Reading a minibinder against ComA, one substitution at a time

The target is competence protein ComA from Haemophilus sputorum, and the binder is a 73-residue minibinder. Each effect below comes from comparing how a structure prediction model rates the interfaces, so structures and outcomes alike are computed, not measured.

Target sequence: MSLFPRLNTSKSIKKQQIGLSEDDSRYCLVHLQAEMPTVLWQEKPYSAELLCQQAVGNLKNFTIIRPIPHHYIWRKSLFLAKQANQDIIYRQIIQVLKQELPIALEEIYFDYLIEPITESDSVRIVIYALRKNFAQPLMLNTSTILDCELHCAQRALHFLYPESTENQYHFRGKTVQFKAHEPIFSDISQGLGVNNDPLYLTALGAALWS
Starting binder sequence: ESFFERFYEESGMSEDEFKKLLWRLYRFLRRQRRRTDDEELKAALFALMAEIFDVLHDRGLLWQDENYGYDDD

Backbone model:
Amino acid sequence: MSLFPRLNTSKSIKKQQIGLSEDDSRYCLVHLQAEMPTVLWQEKPYSAELLCQQAVGNLKNFTIIRPIPHHYIWRKSLFLAKQANQDIIYRQIIQVLKQELPIALEEIYFDYLIEPITESDSVRIVIYALRKNFAQPLMLNTSTILDCELHCAQRALHFLYPESTENQYHFRGKTVQFKAHEPIFSDISQGLGVNNDPLYLTALGAALWS
Amino acid sequence: ESFFERFYEESGMSEDEFKKLLWRLYRFLRRQRRRTDDEELKAALFALMAEIFDVLHDRGLLWQDENYGYDDD
């Protein structure tokens, strides 16, 4: 009988990664790739670095994903032809940043998403920008990733409620629309339980970053 | 301490009203900067925009919903 090699590789080789969220008083850390899922809480002024070391021991090869409060992020959409290539998109983003922001480009981090528009020959480009002097103190190692807290929350809600047909949810007093129906880690969620705390939600979503 | 922050503290307006005021002023200054050829005025407008941007950032007010209103014209 032939063995199924997929059982030996049924899950992709995963980067070692943790989600770390915070507010004025607390941290929440989620590590899904441990044998038992780990959720750690710690009050400030406890060190974020010590909390990460407590969870995983050595940070050297870990990717730390940190949700950023959406209200520190500058965001703007622009619309380009669907056939625009990467170079055209990049140049347009640079032009928009130079025109809109009173900050030198070397003093910001930016990224973008491309969203198709139903039945249109245009795509929507959503630009996100964050000041380097705000971002750099949050970098705990060279592999630290900063992600929008709303995207983290959406990712966590989709993971926790994959069968939901709701396209809206309330997060920190705001209504946010989410996408339904993506692949799930249901076995992991059974070990963690369900928690509506915004710090847990965003740390979980950060841990799910891909 | 910024003039805008002192104004906010003394005005009694809500933070939402302050956010709307700052963004409205920011967009006006940006429009004036794009319309002028006077380099001294351009530099002054840029400096005011930077001061407003710093206040918006430090108070966590940078996120704007894509709406429905006007960016600039």
């Amino acid at each position: 009988m032939s063995l199924f090699p997929r059982l030996n590789t049924s899950k992709s080789i995963k980067k070692q990664q943790i989600g770390l969220s915070e507010d004025d008083s607390r941290y929440c850390l989620v590590h899904l790739q441990a044998e038992m899922p780990t959720v750690l809480w710690q009050e400030k002024p406890y060190s974020a670095e010590l909390l990460c070391q407590q969870a995983v021991g050595n940070l050297k090869n870990f990717t730390i994903i940190r949700p950023i409060p959406h209200h520190y992020i500058w965001r703007k959409s622009l619309f380009l032809a669907k056939q625009a290539n990467q170079d055209i998109i990049y140049r347009q983003i640079i032009q928009v940043l130079k025109q809109e922001l009173p900050i030198a480009l070397e003093e910001i981090y930016f990224d973008y998403l491309i969203e198709p528009i139903t039945e249109s020959d245009s795509v929507r480009i959503v630009i996100y920008a964050l000041r380097k002097n705000f971002a750099q103190p949050l970098m705990l190692n060279t592999s630290t990733i900063l992600d929008c807290e709303l995207h983290c929350a959406q990712r966590a809600l989709h993971f926790l409620y994959p069968e939901s047909t709701e396209n809206q949810y309330h997060f920190r007093g705001k209504t946010v629309q989410f996408k339904a129906h993506e692949p799930i880690f249901s076995d992991i969620s059974q070990g963690l339980g369900v928690n509506n705390d915004p710090l847990y939600l965003t740390a979980l979503g950060a841990a799910l970053w891909s | 301490e910024s003039f805008f922050e002192r104004f906010y503290e003394e005005s009694g307006m809500s933070e939402d009203e302050f956010k709307k005021l700052l963004w409205r002023l920011y967009r006006f200054l940006r429009r004036q900067r794009r319309r002028t050829d006077d380099e001294e005025l351009k530099a002054a407008l840029f400096a005011l925009m930077a001061e407003i941007f710093d206040v918006l950032h430090d108070r966590g007010l940078l996120w704007q919903d894509e709406n429905y209103g006007y960016d600039d014209d």

In the starting model, two binder helices and a long C-terminal loop meet the target. On helix 2, Y26 hydrogen-bonds through its side chain to the backbone of target E100 and rests on P102, while R30 forms a salt bridge with E100 but sits near the like-charged K76. On helix 3, F46, M49, A50 and F53 gather around P102, D54 pairs with R131, and H57 lies against R131 and F134. In the loop, the backbones of G60, L61 and L62 hydrogen-bond to H71, W63 nestles among H70, I73, R75, C148 and L150, and E66 and D71 form salt bridges with R124 and K76. This design is the first reference. A substitution carries forward only if its design is predicted to beat the reference.

Problem: Will M49N with G60L let the binder engage the target more strongly? M49 (helix 3) sits against target P102; G60 (loop) offers a backbone hydrogen bond to H71.

Solution: No, far less strongly, by prediction. The reference stands. The model gives no reliable placement for the new residues, so their contacts can't be read. One possible reason is that polar asparagine suits the spot beside P102 less well than methionine, but the pair can't be separated.

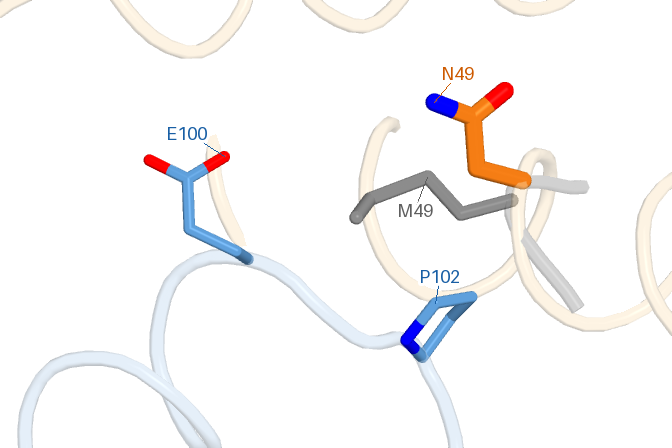
M49N in close-up with target residues E100 and P102; the old side chain is gray, the new one orange and the target blue. Dashes in these pictures mark polar contacts in a single prediction; some don't hold up in repeat predictions, and the text doesn't count them.

Problem: Is G60T with L61N something you'd regret ordering, binding-wise? Both loop residues hydrogen-bond to target H71 through their backbones.

Solution: Probably; predicted binding gets much worse, and the reference is unchanged. Again the placement is too uncertain to show contacts. Glycine has no side chain, so threonine's added bulk may be hard to fit, though L61N could share the blame.

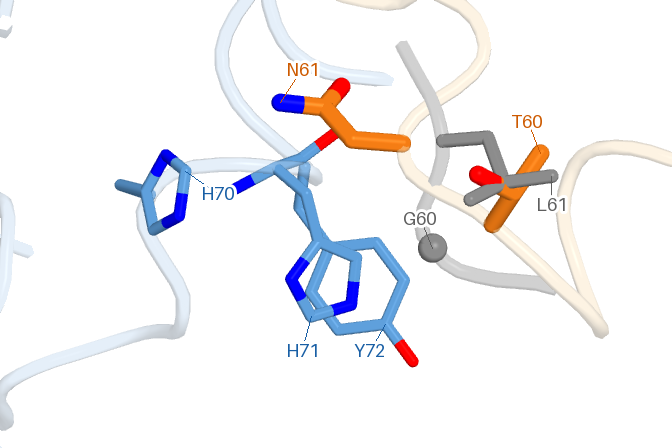
L61N and G60T in close-up with target residues H70, H71 and Y72.

Problem: Would R30K with F53Y disrupt binding to the target? R30 (helix 2) pairs with E100 near K76; F53 (helix 3) lies against L101, P102, I103 and R131.

Solution: No, predicted binding looks undisturbed, and the reference is kept. K30 and Y53 recover the same contacts, while W63 now also reaches P183 and E66 comes close to the like-charged E182. The likely reason is that the swaps are mild: one keeps the positive charge, the other the aromatic ring.

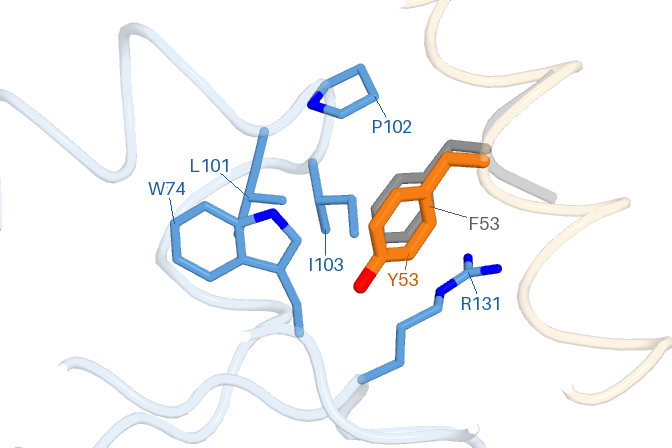
F53Y in close-up with target residues W74, L101, P102, I103 and R131.

Problem: In what direction, if any, would D54L move binding to the target? D54, on helix 3, forms a salt bridge with target R131.

Solution: Downward, according to the prediction, so D54 stays. The new pose is not trustworthy enough to read, but leucine carries no charge and cannot replace that salt bridge, which probably explains the loss.

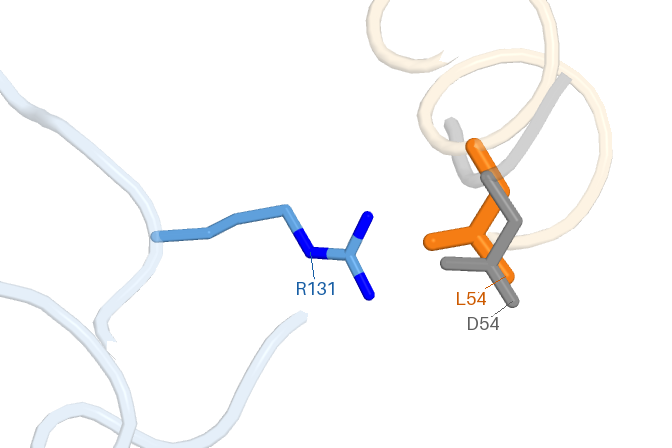
D54L in close-up with target residue R131.

Problem: Does H57Y tend to improve or spoil binding to the target? H57, on helix 3, rests against target R131 and F134.

Solution: It tends to spoil it, the model predicts, and H57 is retained. Tyrosine is also aromatic, but larger, and may fit less well here. With no dependable pose for Y57, the contacts don't settle the matter.

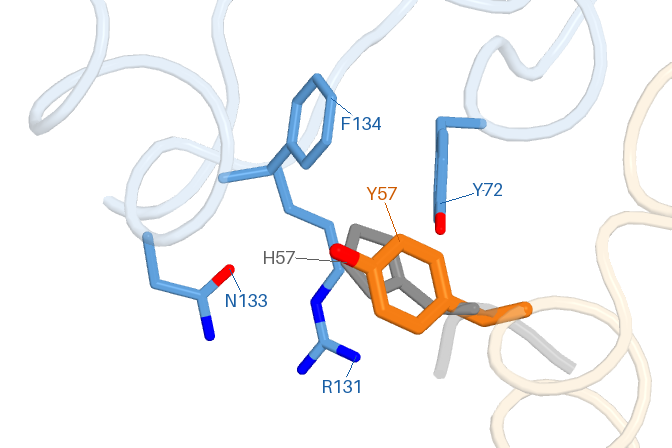
H57Y in close-up with target residues Y72, R131, N133 and F134.

Problem: Will R30I let the binder engage the target more strongly? R30, on helix 2, has a salt bridge with E100 to lose, but also the like charge of K76 nearby.

Solution: Yes, far more strongly, by prediction. R30I is carried forward, and the design with I30 becomes the reference. I30 still lies against E100, and M49 now touches E100 too. Removing a positive charge near K76 plausibly outweighs the lost salt bridge; that would also fit R30K, which kept the charge and brought no gain.

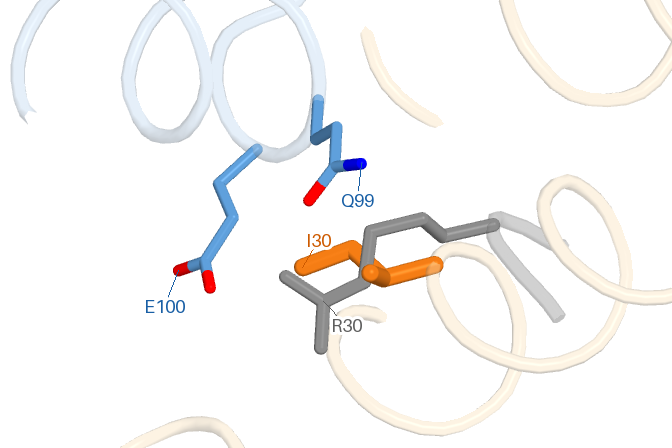
R30I in close-up with target residues Q99 and E100.

Problem: Is A50S something you'd regret ordering, binding-wise? A50, on helix 3, sits against target P102.

Solution: Not really; predicted binding is about unchanged, and the reference keeps A50. S50 makes the same contact with P102, probably because serine is nearly as small as alanine.

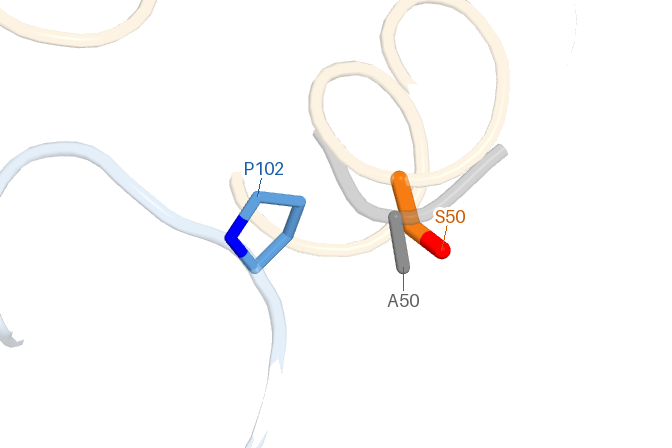
A50S in close-up with target residue P102.

Problem: Would I30M with L62D disrupt binding to the target? I30 (helix 2) rests against E100. L62 (loop) shares a backbone-to-backbone hydrogen bond with H71 and covers Y72, I73 and W74.

Solution: Yes, binding is predicted to be disrupted, and the reference holds. The pose shifts. M30 still meets E100, but D62 trades all its old contacts for H70, and W63 loses H70 and R75. R34 gains Q99, which doesn't compensate. A charged aspartate is likely a poor stand-in for a greasy leucine, though I30M may contribute.

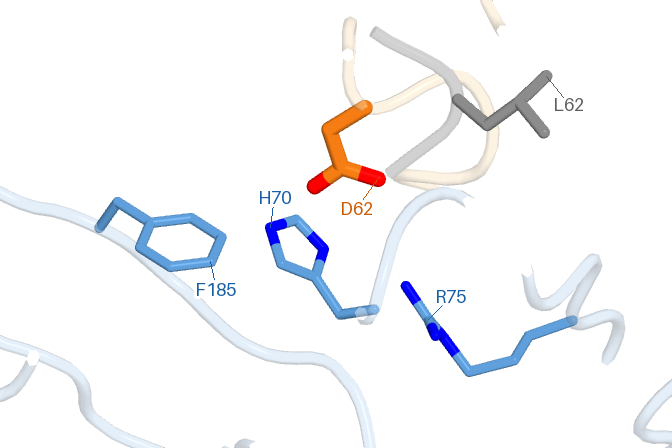
L62D in close-up with target residues H70, R75 and F185, the old binder laid onto the new pose.

Problem: In what direction, if any, would I30F with G60D move binding to the target? I30 (helix 2) lies against E100, while G60 (loop) has only slight contact with H71 in this reference.

Solution: Sharply downward, by prediction, so neither is adopted. The modelled placement is too unsure to yield contacts. Both new side chains are bulkier than the old ones, which may be the difficulty, but the pair hides which matters more.

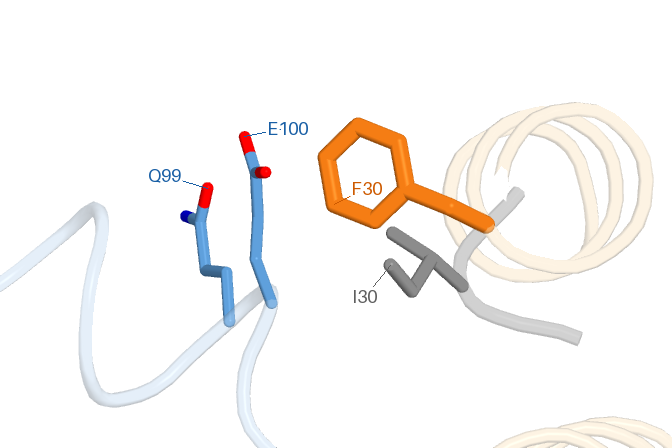
I30F in close-up with target residues Q99 and E100.

Problem: Does A50R with L62A tend to improve or spoil binding to the target? A50 (helix 3) sits on P102; L62 (loop) bonds to H71 through its backbone and covers Y72, I73 and W74.

Solution: It tends to spoil it badly, the model predicts, and the reference remains. No contacts can be read with confidence. Arginine is far larger than alanine, and alanine covers less than leucine, so size may be wrong at both positions.

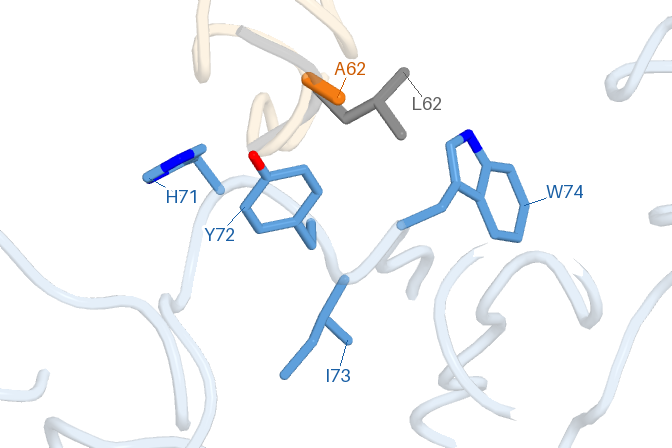
L62A in close-up with target residues H71, Y72, I73 and W74.

Problem: Will E1M with L61M let the binder engage the target more strongly? E1, at the start of the chain, has no steady target contact, and L61, in the loop, only grazes H71.

Solution: Yes, more strongly, by prediction. Both substitutions are carried into the new reference. Yet M1 still has no steady contact and M61 still only grazes H71, so the contacts don't explain the gain, nor which substitution earns it.

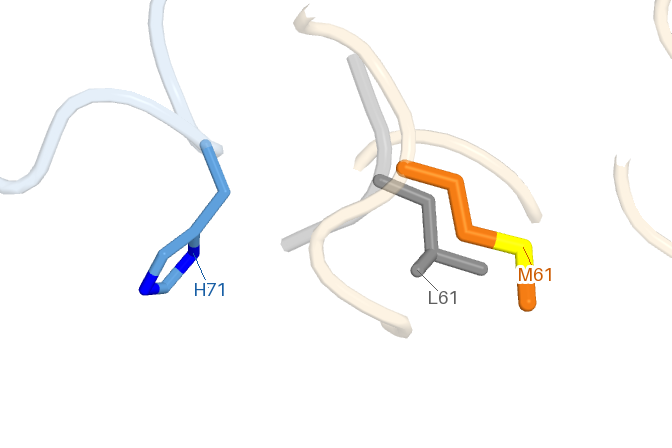
L61M in close-up with target residue H71.

Problem: Is Q64D with Y68E something you'd regret ordering, binding-wise? Both are in the loop: Q64 hydrogen-bonds to R75 through its backbone, and Y68 has no steady target contact.

Solution: No, it improves predicted binding, and both join the reference. D64 keeps the backbone bond and E68 settles against S77. Nearby, D65 forms a salt bridge with R75, and N67 hydrogen-bonds to K76 and lies against it. Added negative charge near the basic R75 and K76 is a plausible reason, with credit shared between the two.

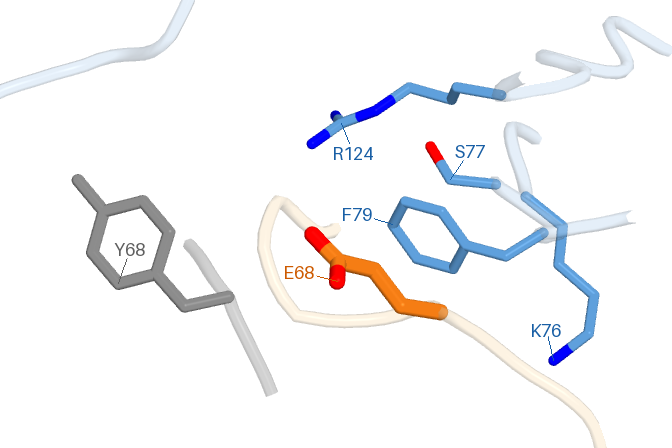
Y68E in close-up with target residues K76, S77, F79 and R124, the old binder laid onto the new pose.

Problem: Would Y26I with D65W disrupt binding to the target? The side chain of Y26 (helix 2) hydrogen-bonds to the backbone of E100, and the ring meets P102. D65 (loop) has a salt bridge with R75 and a side-chain hydrogen bond to the backbone of F185.

Solution: Yes, predicted binding is severely disrupted, and the reference stays. I26 has no steady contact and W65 merely rests on F185. D64 and N67 lose their bonds to R75 and K76. New salt bridges, R34 with E100 and E68 with R75, don't make up for this. Neither new side chain can replace the polar bonds of the old one, a likely cause.

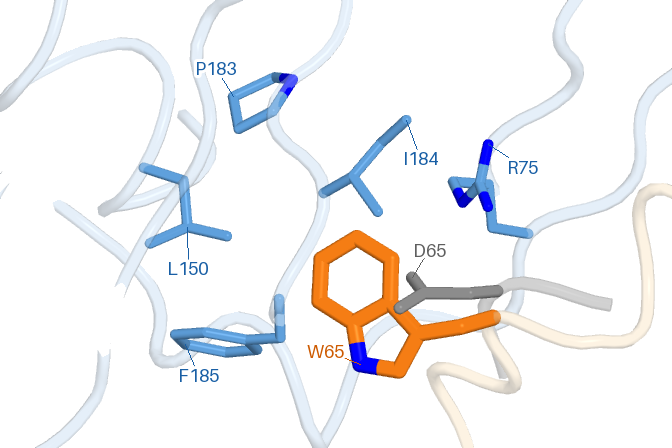
D65W in close-up with target residues R75, L150, P183, I184 and F185.

Problem: In what direction, if any, would I30H with N67T move binding to the target? I30 (helix 2) lies against E100. N67 (loop) hydrogen-bonds to K76 and to the backbones of R75 and S77.

Solution: Strongly downward, by prediction, so both originals stay. The pose is too doubtful to trace contacts. Threonine is shorter than asparagine and may not reach the same partners, but I30H could be equally at fault.

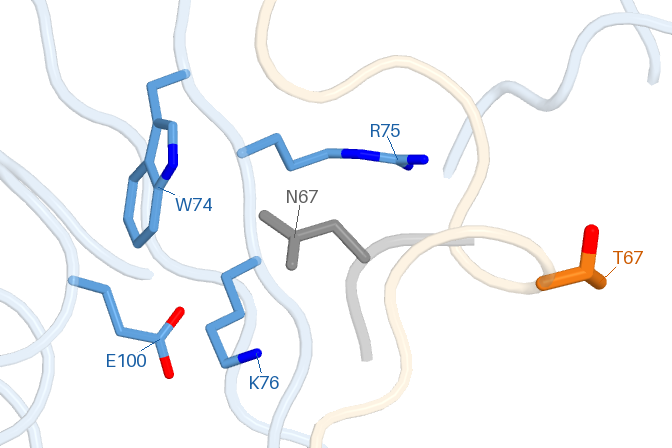
N67T in close-up with target residues W74, R75, K76 and E100, the variant laid onto the earlier design's pose.

Problem: Does F46A with F53I tend to improve or spoil binding to the target? Both sit on helix 3: F46 against P102, F53 against L101, P102, I103 and R131.

Solution: It tends to spoil it, and by a wide margin in the prediction; the reference is untouched. A46 scarcely reaches P102, and I53 keeps only P102. M49 loses E100, and H57 loses R131 and F134. Both substitutions remove an aromatic ring, which probably leaves less surface to cover the target.

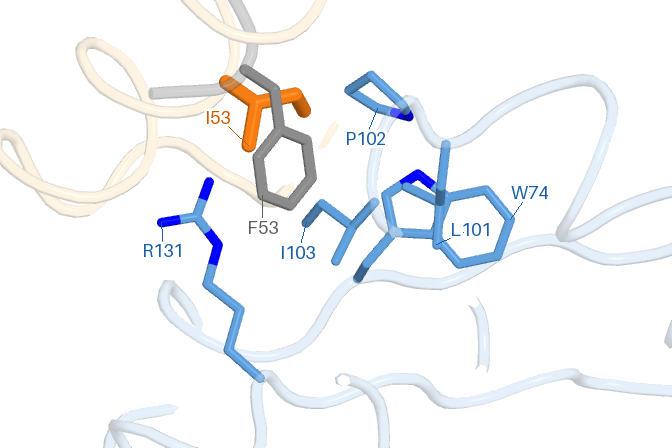
F53I in close-up with target residues W74, L101, P102, I103 and R131.

Problem: Will Y26K with E68R let the binder engage the target more strongly? Y26 (helix 2) bonds to the backbone of E100 and meets P102; E68 (loop) sits against S77.

Solution: No, far less strongly, by prediction, and neither is kept. K26 and R68 both lack steady contacts. D65 loses its salt bridge with R75, M49 loses E100 and H57 loses Y72, while Y70 gains F79. Placing a positive charge at 68, near R75 and K76, likely causes repulsion, though Y26K may matter as much.

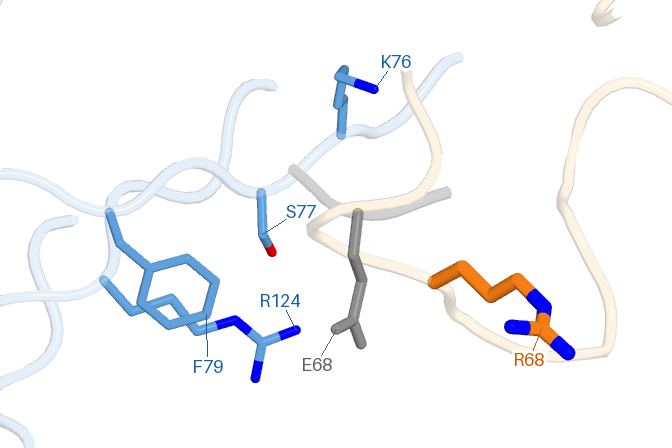
E68R in close-up with target residues K76, S77, F79 and R124.

Problem: Is F53V with G60Y something you'd regret ordering, binding-wise? F53 (helix 3) covers L101, P102, I103 and R131; G60 (loop) lightly touches H71 and Y72.

Solution: Probably; predicted binding gets much worse, and the reference persists. The model can't place the new residues dependably. Valine is smaller and has no ring, while tyrosine is far bulkier than glycine, so a mismatch in size is a fair guess at either site.

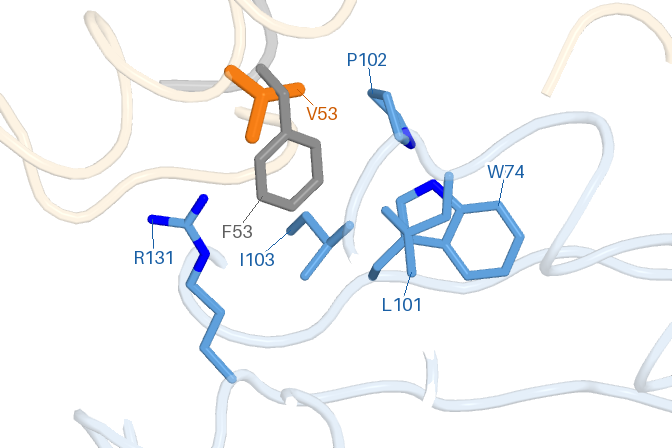
F53V in close-up with target residues W74, L101, P102, I103 and R131.

Problem: Would L62F with Y70Q disrupt binding to the target? L62 (loop) bonds to H71 through its backbone and covers Y72 and W74; Y70 (loop) lies against L78 and V96 and hydrogen-bonds to Q92.

Solution: Yes, binding is predicted to be heavily disrupted, and the reference stands. F62 keeps only W74, and Q70 has no steady contact. H57 loses R131 and F134, and N67 loses its bond to the backbone of R75; R34 gains Q99. Glutamine has no aromatic ring to set against L78 and V96, a probable part of the loss.

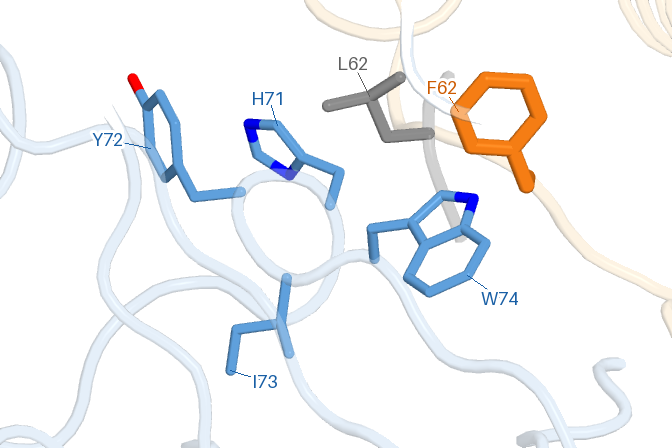
L62F in close-up with target residues H71, Y72, I73 and W74.

The overall best is therefore the design carrying E1M, R30I, L61M, Q64D and Y68E, predicted to bind far better than the starting design.

Final binder sequence: MSFFERFYEESGMSEDEFKKLLWRLYRFLIRQRRRTDDEELKAALFALMAEIFDVLHDRGMLWDDENEGYDDD

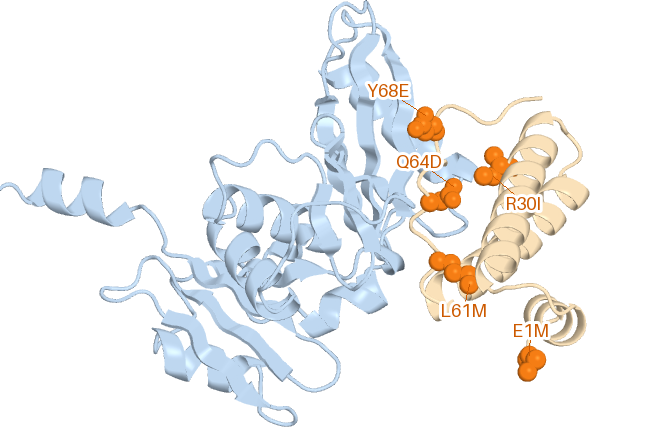
The whole final complex, target pale blue and binder pale orange, with the side chains that differ from the start as orange spheres.

What does this target want from a binder? Around E100 and P102, the predictions favor an uncharged isoleucine at 30, the clearest single gain. Methionine, phenylalanine and histidine there all came in weaker designs, though always with a partner substitution. Tyrosine at 26 and phenylalanine at 46 look worth keeping, again on paired evidence. Position 53 seems to want an aromatic ring: tyrosine was tolerated, while isoleucine and valine appeared only in much weaker designs. Position 50 accepts small residues, alanine or serine, and arginine is best avoided. Near R131, keep D54 for its negative charge and H57 as it is; each was tested alone.

Along the loop, the predictions favor glycine at 60, since every replacement came in a much weaker design, and leucine at 62 rather than something charged, smaller or aromatic. Facing the basic R75 and K76, acidic residues at 64, 65 and 68 look favorable, with N67 and Y70 completing the contacts. Avoid positive charge at 68 and the loss of acid at 65, while remembering that these loop lessons come from paired substitutions and remain tentative.